# Side-chain changes in a minibinder against a Roizmanbacteria cytoplasmic protein

The surface covered by the binder was a largely helical patch of a cytoplasmic protein from Candidatus Roizmanbacteria, where leucine and valine side chains lay between a lysine-bearing stretch, a loop and the C-terminus. The binder, a 93-residue miniprotein, met this patch mainly with its second helix. All structures and effects described here were computed, and none was measured in an experiment.

Target sequence: MSKSVLIHQRINRISGQLKGIDNMITQGRECKDILLQINAIKAAINNLGLELAKGELCKVAPGDSKTVNQILTEVSRL

Starting binder: DISFDEVKKIVSKLMGGAKTAEALFSLPSDGREIKVKLTKLDDNKTIIVEVEDIKKGIKAEEELKYEPTQRIDVLATMAYLLVEAGDEQLKQQ

Folding the sequences together gives this model.
Amino acid sequence: MSKSVLIHQRINRISGQLKGIDNMITQGRECKDILLQINAIKAAINNLGLELAKGELCKVAPGDSKTVNQILTEVSRL
Amino acid sequence: DISFDEVKKIVSKLMGGAKTAEALFSLPSDGREIKVKLTKLDDNKTIIVEVEDIKKGIKAEEELKYEPTQRIDVLATMAYLLVEAGDEQLKQQ
């Protein structure tokens, strides 16, 4: 399965998880349950970022240390 | 190409206590042998990332600044980015 397909699948899963939060709020679920789900979504977004960083989208031209350092700064916050 | 899982292994050795760790990569696509060596400095916030083309005898080196509390997956991804950048630089020489 290509990396592009896997990235889109991850994005679709995250979108579904956000809709799940909306439904939990509508259903009157407890705050702690909603916050646990929000933390799961944060983890999924972070993992999406790590997968993107390892792929072609984040490949940088040889010698472009400025762009590499900018990407490293953002990765370090995941 | 250079395996992320192998880079993560040597990062894990460093974060587990080793001062230095290295791996050799034989790249079938272009026949190059690449040595990756990571060295954790005594300041506990700097890893030296060395990438060497063994056959040509040329080397790229960068500093990786890190926080000791960062997740291993994050540290490995940061190291991998510098390894890939170093390898790409050596390809152009």

At the start, binder Val74, Thr77, Met78, Leu81 and Leu82 formed a helical face against target Leu50, Ala53, Leu72, Val75, Ser76 and Leu78. Around it, binder Phe4 and Tyr80 leaned on target Lys54, Gln70 hydrogen-bonded to the backbone of target Ser76, and Glu88 and Gln92 rested on target Pro62. Each round changed the parent, meaning the best binder so far, and was judged against it.

1. Phe4→Leu + Val74→Ser was predicted to weaken binding greatly. In the parent, Phe4 on the first helix lay against target Lys54, and Val74 against target Val75, Ser76 and Leu78. The variant could not be placed reliably, so its contacts are unknown, but a small polar serine would plausibly cover that greasy patch poorly.

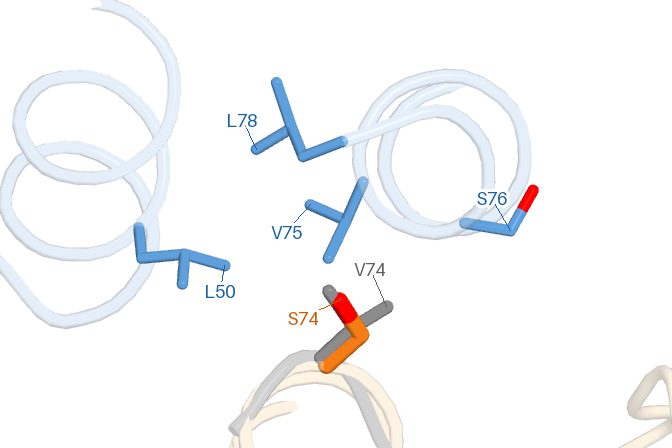
Val74→Ser overlaid on the parent's pose, with the old side chain gray, the new one orange, and target Leu50, Val75, Ser76 and Leu78 blue. Dashes in these pictures mark polar contacts in a single prediction; only those that persist from model to model count as bonds in the text.

2. Phe4→Gln + Leu81→Met was computed to be unfavorable. Gln4 stayed on target Lys54 and added a hydrogen bond to it, while Met81 kept the leucine's partners, target Ala53, Leu72 and Val75, and also reached Ile71. Further contacts appeared elsewhere, including a hydrogen bond from binder Arg71 to the backbone of target Leu78. These gains do not explain the setback.

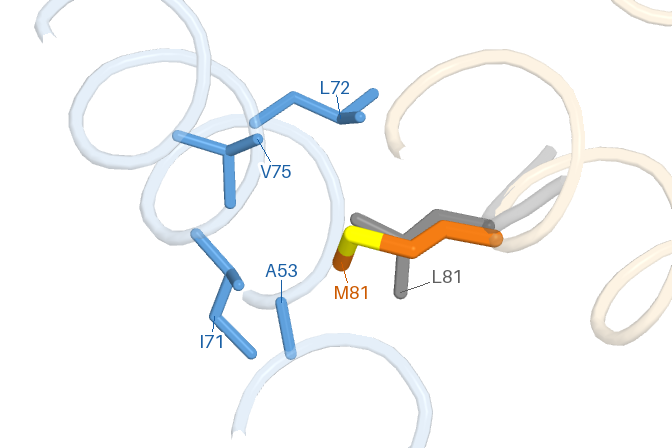
Leu81→Met among target Ala53, Ile71, Leu72 and Val75.

3. Met78→Tyr + Tyr80→Glu was predicted to destabilize the complex severely, and no dependable binding mode emerged. Met78 had lain across target Leu72, Val75 and Ser76, where a rigid ring may fit less easily than a flexible chain. Tyr80 had rested on target Lys54, and glutamate, despite its complementary charge, offers less surface to the lysine's hydrocarbon stem.

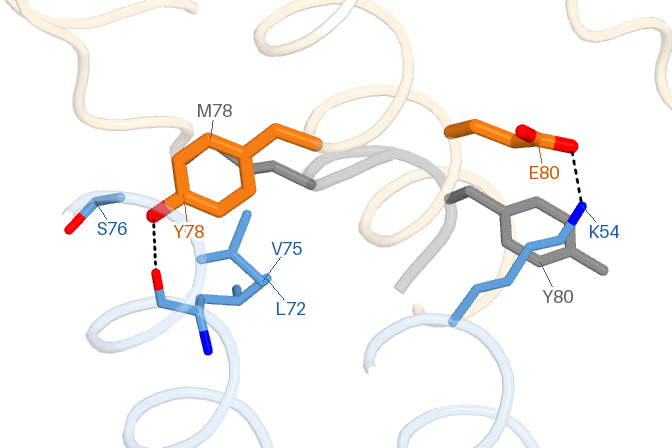
Met78→Tyr + Tyr80→Glu with target Lys54, Leu72, Val75 and Ser76.

4. Arg71→Met + Leu81→Tyr was computed to be strongly unfavorable, leaving the binder's position uncertain. Arg71, in a loop, had only grazed target Asn47, Leu50 and Leu78, whereas Leu81 had sat among target Ala53, Leu72 and Val75. Crowding by the tyrosine is a reasonable guess, although losing the arginine may also have mattered.

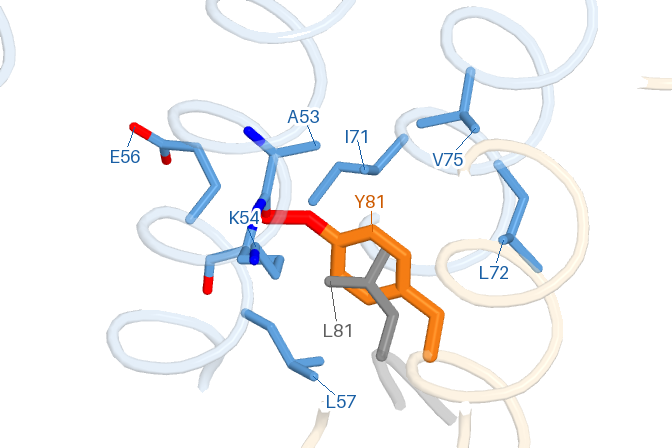
Leu81→Tyr near target Ala53, Leu57, Ile71, Leu72 and Val75.

5. For Arg71→Glu + Gln89→Arg, the prediction was much weaker binding. Glu71 lost the arginine's light touch on the target, and position 89 exchanged a glancing contact with target Pro62 for one with Leu57. The binder moved, bringing its Glu84 onto target Lys54 and its Ala85 onto target Leu57 and Cys58. Meanwhile Phe4 left target Lys54, Val74 left target Val75, and Gln70 lost its backbone hydrogen bond. Changes at the rim had apparently disturbed the seating of the whole helix.

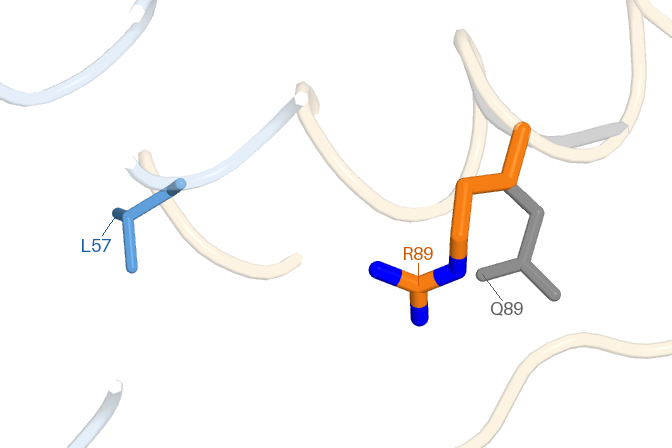
Gln89→Arg beside target Leu57, with the parent overlaid on the variant's pose.

6. Thr77→Leu + Met78→Ile was predicted to destabilize the complex markedly. Thr77 had fitted against target Leu50 and Val75, next to Met78 on target Leu72, Val75 and Ser76. Both replacements were hydrophobic, yet no trustworthy arrangement was found, suggesting that shape mattered here as well as greasiness.

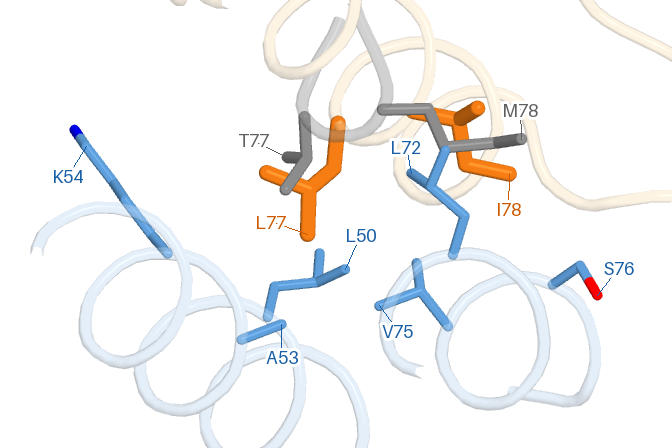
Thr77→Leu + Met78→Ile facing target Leu50, Ala53, Lys54, Leu72, Val75 and Ser76.

7. Phe4→Glu + Leu81→Lys was computed to be highly unfavorable, and the docking became ill-defined. Lysine at 81 would bring a charge among target Ala53, Leu72 and Val75, whose side chains cannot replace the water it would shed. The ring of Phe4 was also gone from target Lys54. The starting design remained the parent.

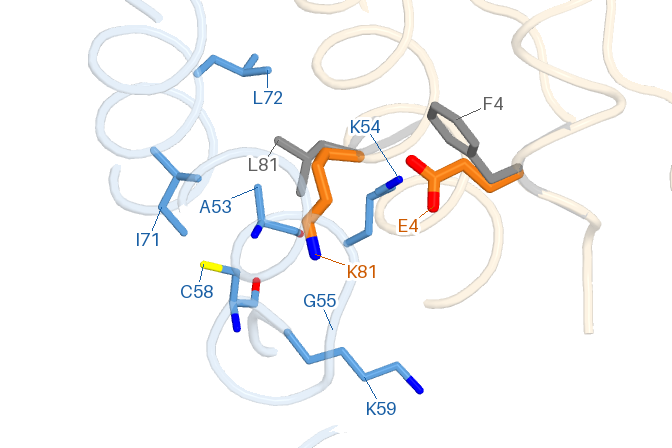
Phe4→Glu + Leu81→Lys overlaid on the parent's pose, near target Ala53, Lys54, Lys59, Ile71 and Leu72.

8. Glu62→Phe + Leu81→Ile was predicted to strengthen binding, and both changes were carried forward. Glu62, on the binder's fourth strand, had brushed target Ser65, while Phe62 made no lasting contact. Ile81 kept target Leu72 but gave up the leucine's packing on Ala53 and Val75. The contacts do not account for the gain, and neither change can be credited alone.

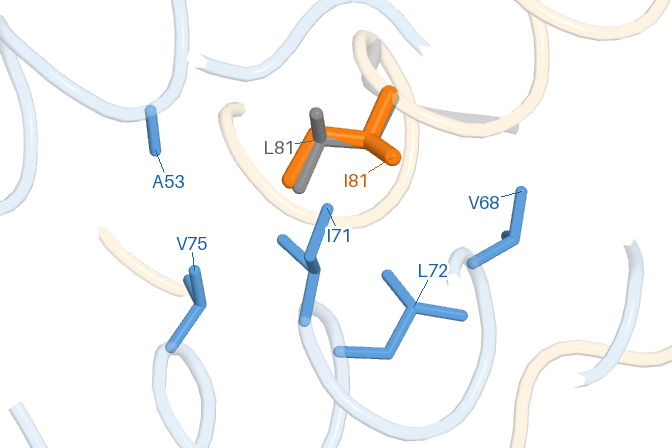
Leu81→Ile among target Ala53, Val68, Ile71, Leu72 and Val75.

9. Gln70→Thr + Thr77→Ile was predicted to weaken binding sharply. The shorter Thr70 lost the hydrogen bond to the backbone of target Ser76, and binder Val74 came off target Leu78. Ile77 retained target Leu50 and Val75 and added Ala53 and Lys54. Either that extra packing could not offset the loosening near the target's C-terminus, or the bulkier residue was itself a burden.

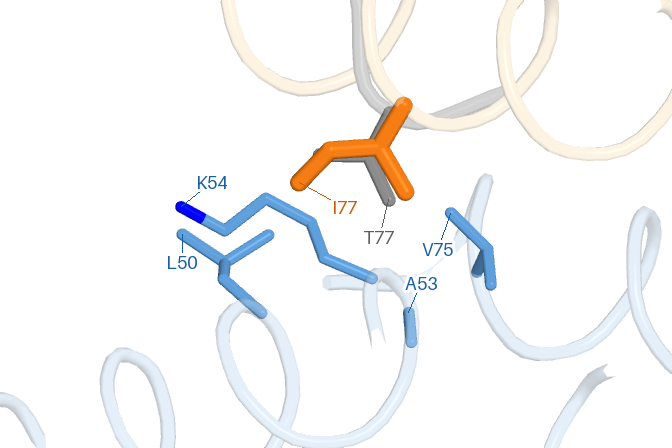
Thr77→Ile with target Leu50, Ala53, Lys54 and Val75.

10. Asp73→Glu + Glu84→Arg was predicted to stabilize the complex, giving a new parent. Asp73 had scarcely reached target Leu50, but glutamate, one methylene longer, lay against it and formed a salt bridge with target Lys54. Position 84 gave up its salt bridge with target Lys59. Arg84 instead ran alongside that lysine and hydrogen-bonded to the backbone of target Ala53, Lys54, Gly55 and Cys58, where a helix ends. Carbonyls exposed at a helix end suit a guanidinium group, which may explain why a positive residue was accepted between lysines. Binder Glu88 lost its packing on target Pro62.

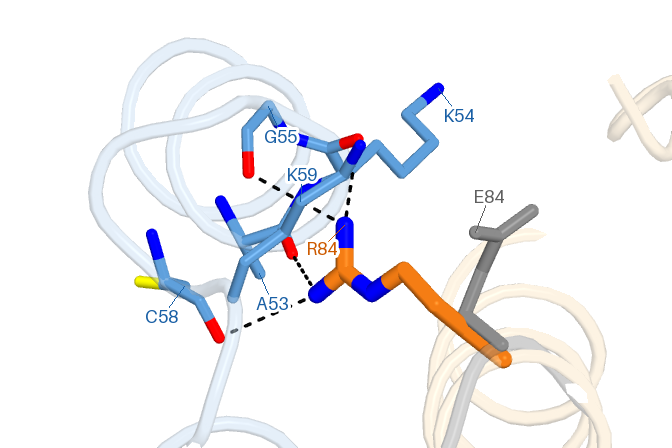
Glu84→Arg with target Ala53, Lys54, Gly55, Cys58 and Lys59.

11. Gln70→Asn + Val74→Trp was computed to be very unfavorable, with no credible placement of the binder. Asparagine keeps the amide but may be too short to reach the backbone of target Ser76. Tryptophan may have overfilled the space valine occupied against target Leu50, Val75, Ser76 and Leu78.

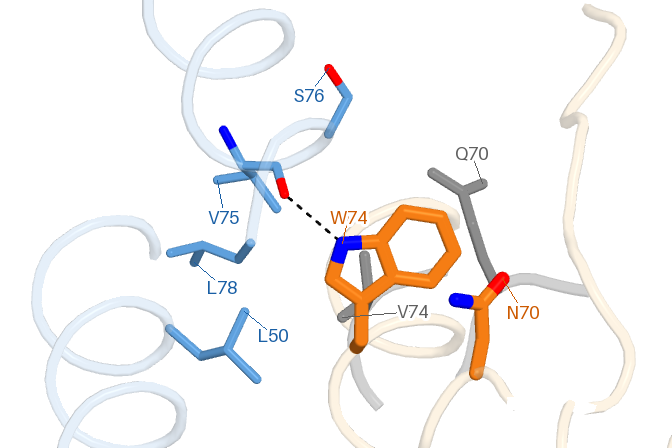
Gln70→Asn + Val74→Trp beside target Leu50, Val75, Ser76 and Leu78.

12. With Tyr80→Glu + Ile81→Lys, a large destabilization was predicted. Tyr80 had covered target Lys54 and Ile81 had met target Leu72, and the variant gave no reliable structure to compare. Each charged replacement had already appeared in an unfavorable pair, consistent with this part of the helix needing uncharged packing surface.

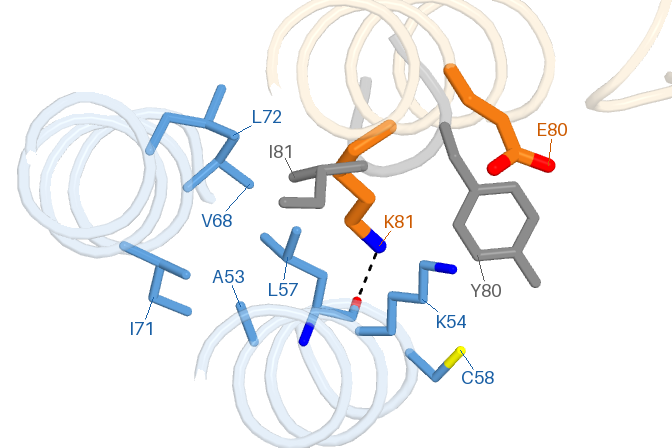
Tyr80→Glu + Ile81→Lys near target Ala53, Lys54, Leu57, Val68 and Leu72.

13. Gln70→Glu + Glu73→Gly was predicted to weaken binding substantially. Glu70 only skimmed target Ser76, probably because a carboxylate cannot donate a hydrogen bond as the amide can. Gly73 lost the salt bridge to target Lys54 and most contact with Leu50, and glycine may also have loosened the helix. Elsewhere, binder Val74 left target Ser76, and Arg84 lost its bonds to target Gly55 and Cys58.

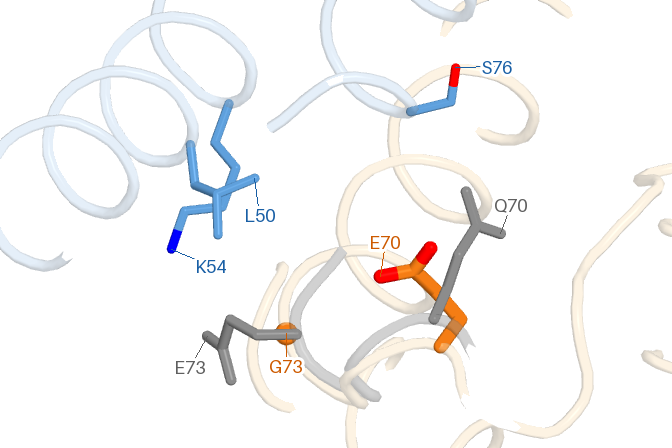
Gln70→Glu + Glu73→Gly with target Leu50, Lys54 and Ser76.

14. Arg71→Lys + Arg84→Leu was computed to be unfavorable. Lys71 did not keep the arginine's faint contacts with target Asn46, Asn47, Leu50 and Leu78. Leu84, with no side-chain donors, forfeited the backbone hydrogen bonds and merely grazed target Lys54 and Lys59. That loss seems the likelier cause, and the return of binder Glu88 to target Pro62 did not make up for it.

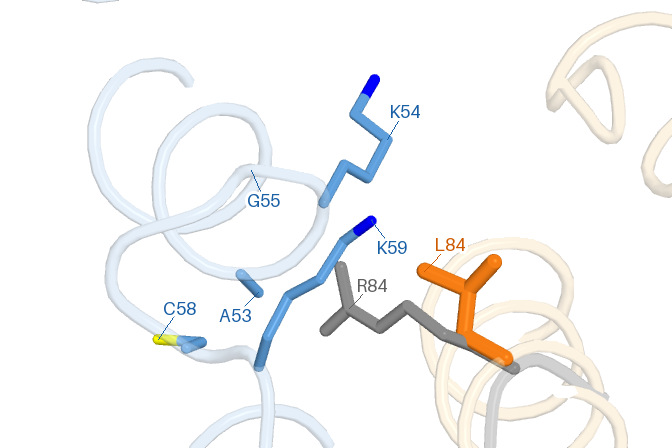
Arg84→Leu with target Ala53, Lys54, Gly55, Cys58 and Lys59.

15. Ala85→Tyr + Glu88→Asp was computed to be favorable, and both changes were kept. Ala85 had hardly reached target Val68. Tyrosine spread over target Val60, Pro62, Asp64 and Val68 and hydrogen-bonded to the backbone of Gly63, Asp64 and Ser65. A ring tipped with a hydroxyl suits a loop offering both nonpolar surface and free peptide groups, so it probably supplied the gain. Asp88 stayed marginal near target Val60 and Pro62, while binder Gln89 settled onto that proline.

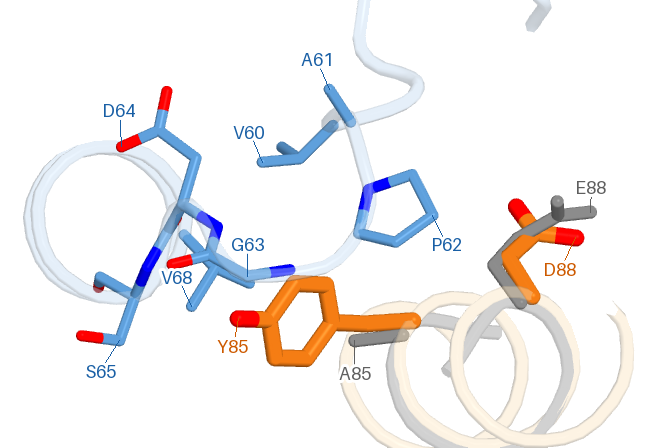
Ala85→Tyr + Glu88→Asp beside target Val60, Pro62, Gly63, Asp64, Ser65 and Val68.

16. Met78→Ile + Ile81→Tyr was predicted to destabilize the complex greatly, so the parent stood. Ile78 kept the methionine's partners, target Leu72, Val75 and Ser76. Tyr81, however, left target Leu72 and Val75 for Leu57 and Val68. Binder Arg84 lost its bond to target Cys58, and Tyr85 lost target Val60 and its bond to Asp64, as though the new ring had displaced its neighbors.

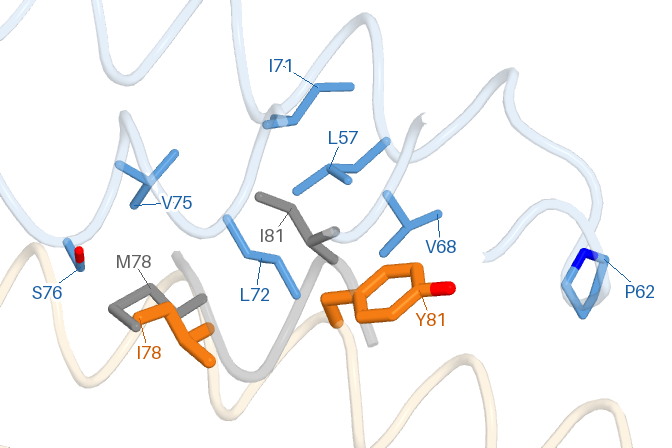
Met78→Ile + Ile81→Tyr among target Leu57, Val68, Leu72, Val75 and Ser76.

The best design came from round 15 and carried Glu62→Phe + Asp73→Glu + Leu81→Ile + Glu84→Arg + Ala85→Tyr + Glu88→Asp. It was predicted to bind far better than the starting design, with a confidently modelled interface.

Final binder: DISFDEVKKIVSKLMGGAKTAEALFSLPSDGREIKVKLTKLDDNKTIIVEVEDIKKGIKAEFELKYEPTQRIEVLATMAYILVRYGDDQLKQQ

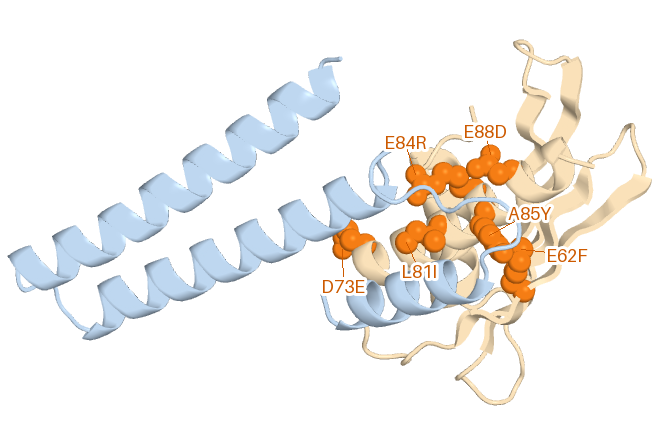
The whole final complex, with the target pale blue, the binder pale orange and the side chains that differ from the start as orange spheres.

Overall, the predictions favored a mostly nonpolar helical face of moderately sized side chains, with binder Val74, Thr77, Met78, Ile81 and Leu82 covering target Leu50, Leu72, Val75 and Leu78. Around it they favored side chains able to reach and hydrogen-bond to the target's backbone: Gln70 and Arg71 near the C-terminus, Arg84 at the helix end and Tyr85 in the following loop. Binder Phe4 and Tyr80 supplied rings against target Lys54, and Gln89 and Gln92 covered target Pro62. Glu73 arrived in a favorable pair, although its salt bridge was not among the final contacts.

Because changes always came in pairs, preferences at single positions remain inferences. With that caution, the predictions argued against lysine or tyrosine at binder position 81, glutamate at 80, serine or tryptophan at 74, larger aliphatic residues at 77, and isoleucine or tyrosine at 78. They also favored keeping the ring at 4 and the long hydrogen-bond donors at 70, 71 and 84.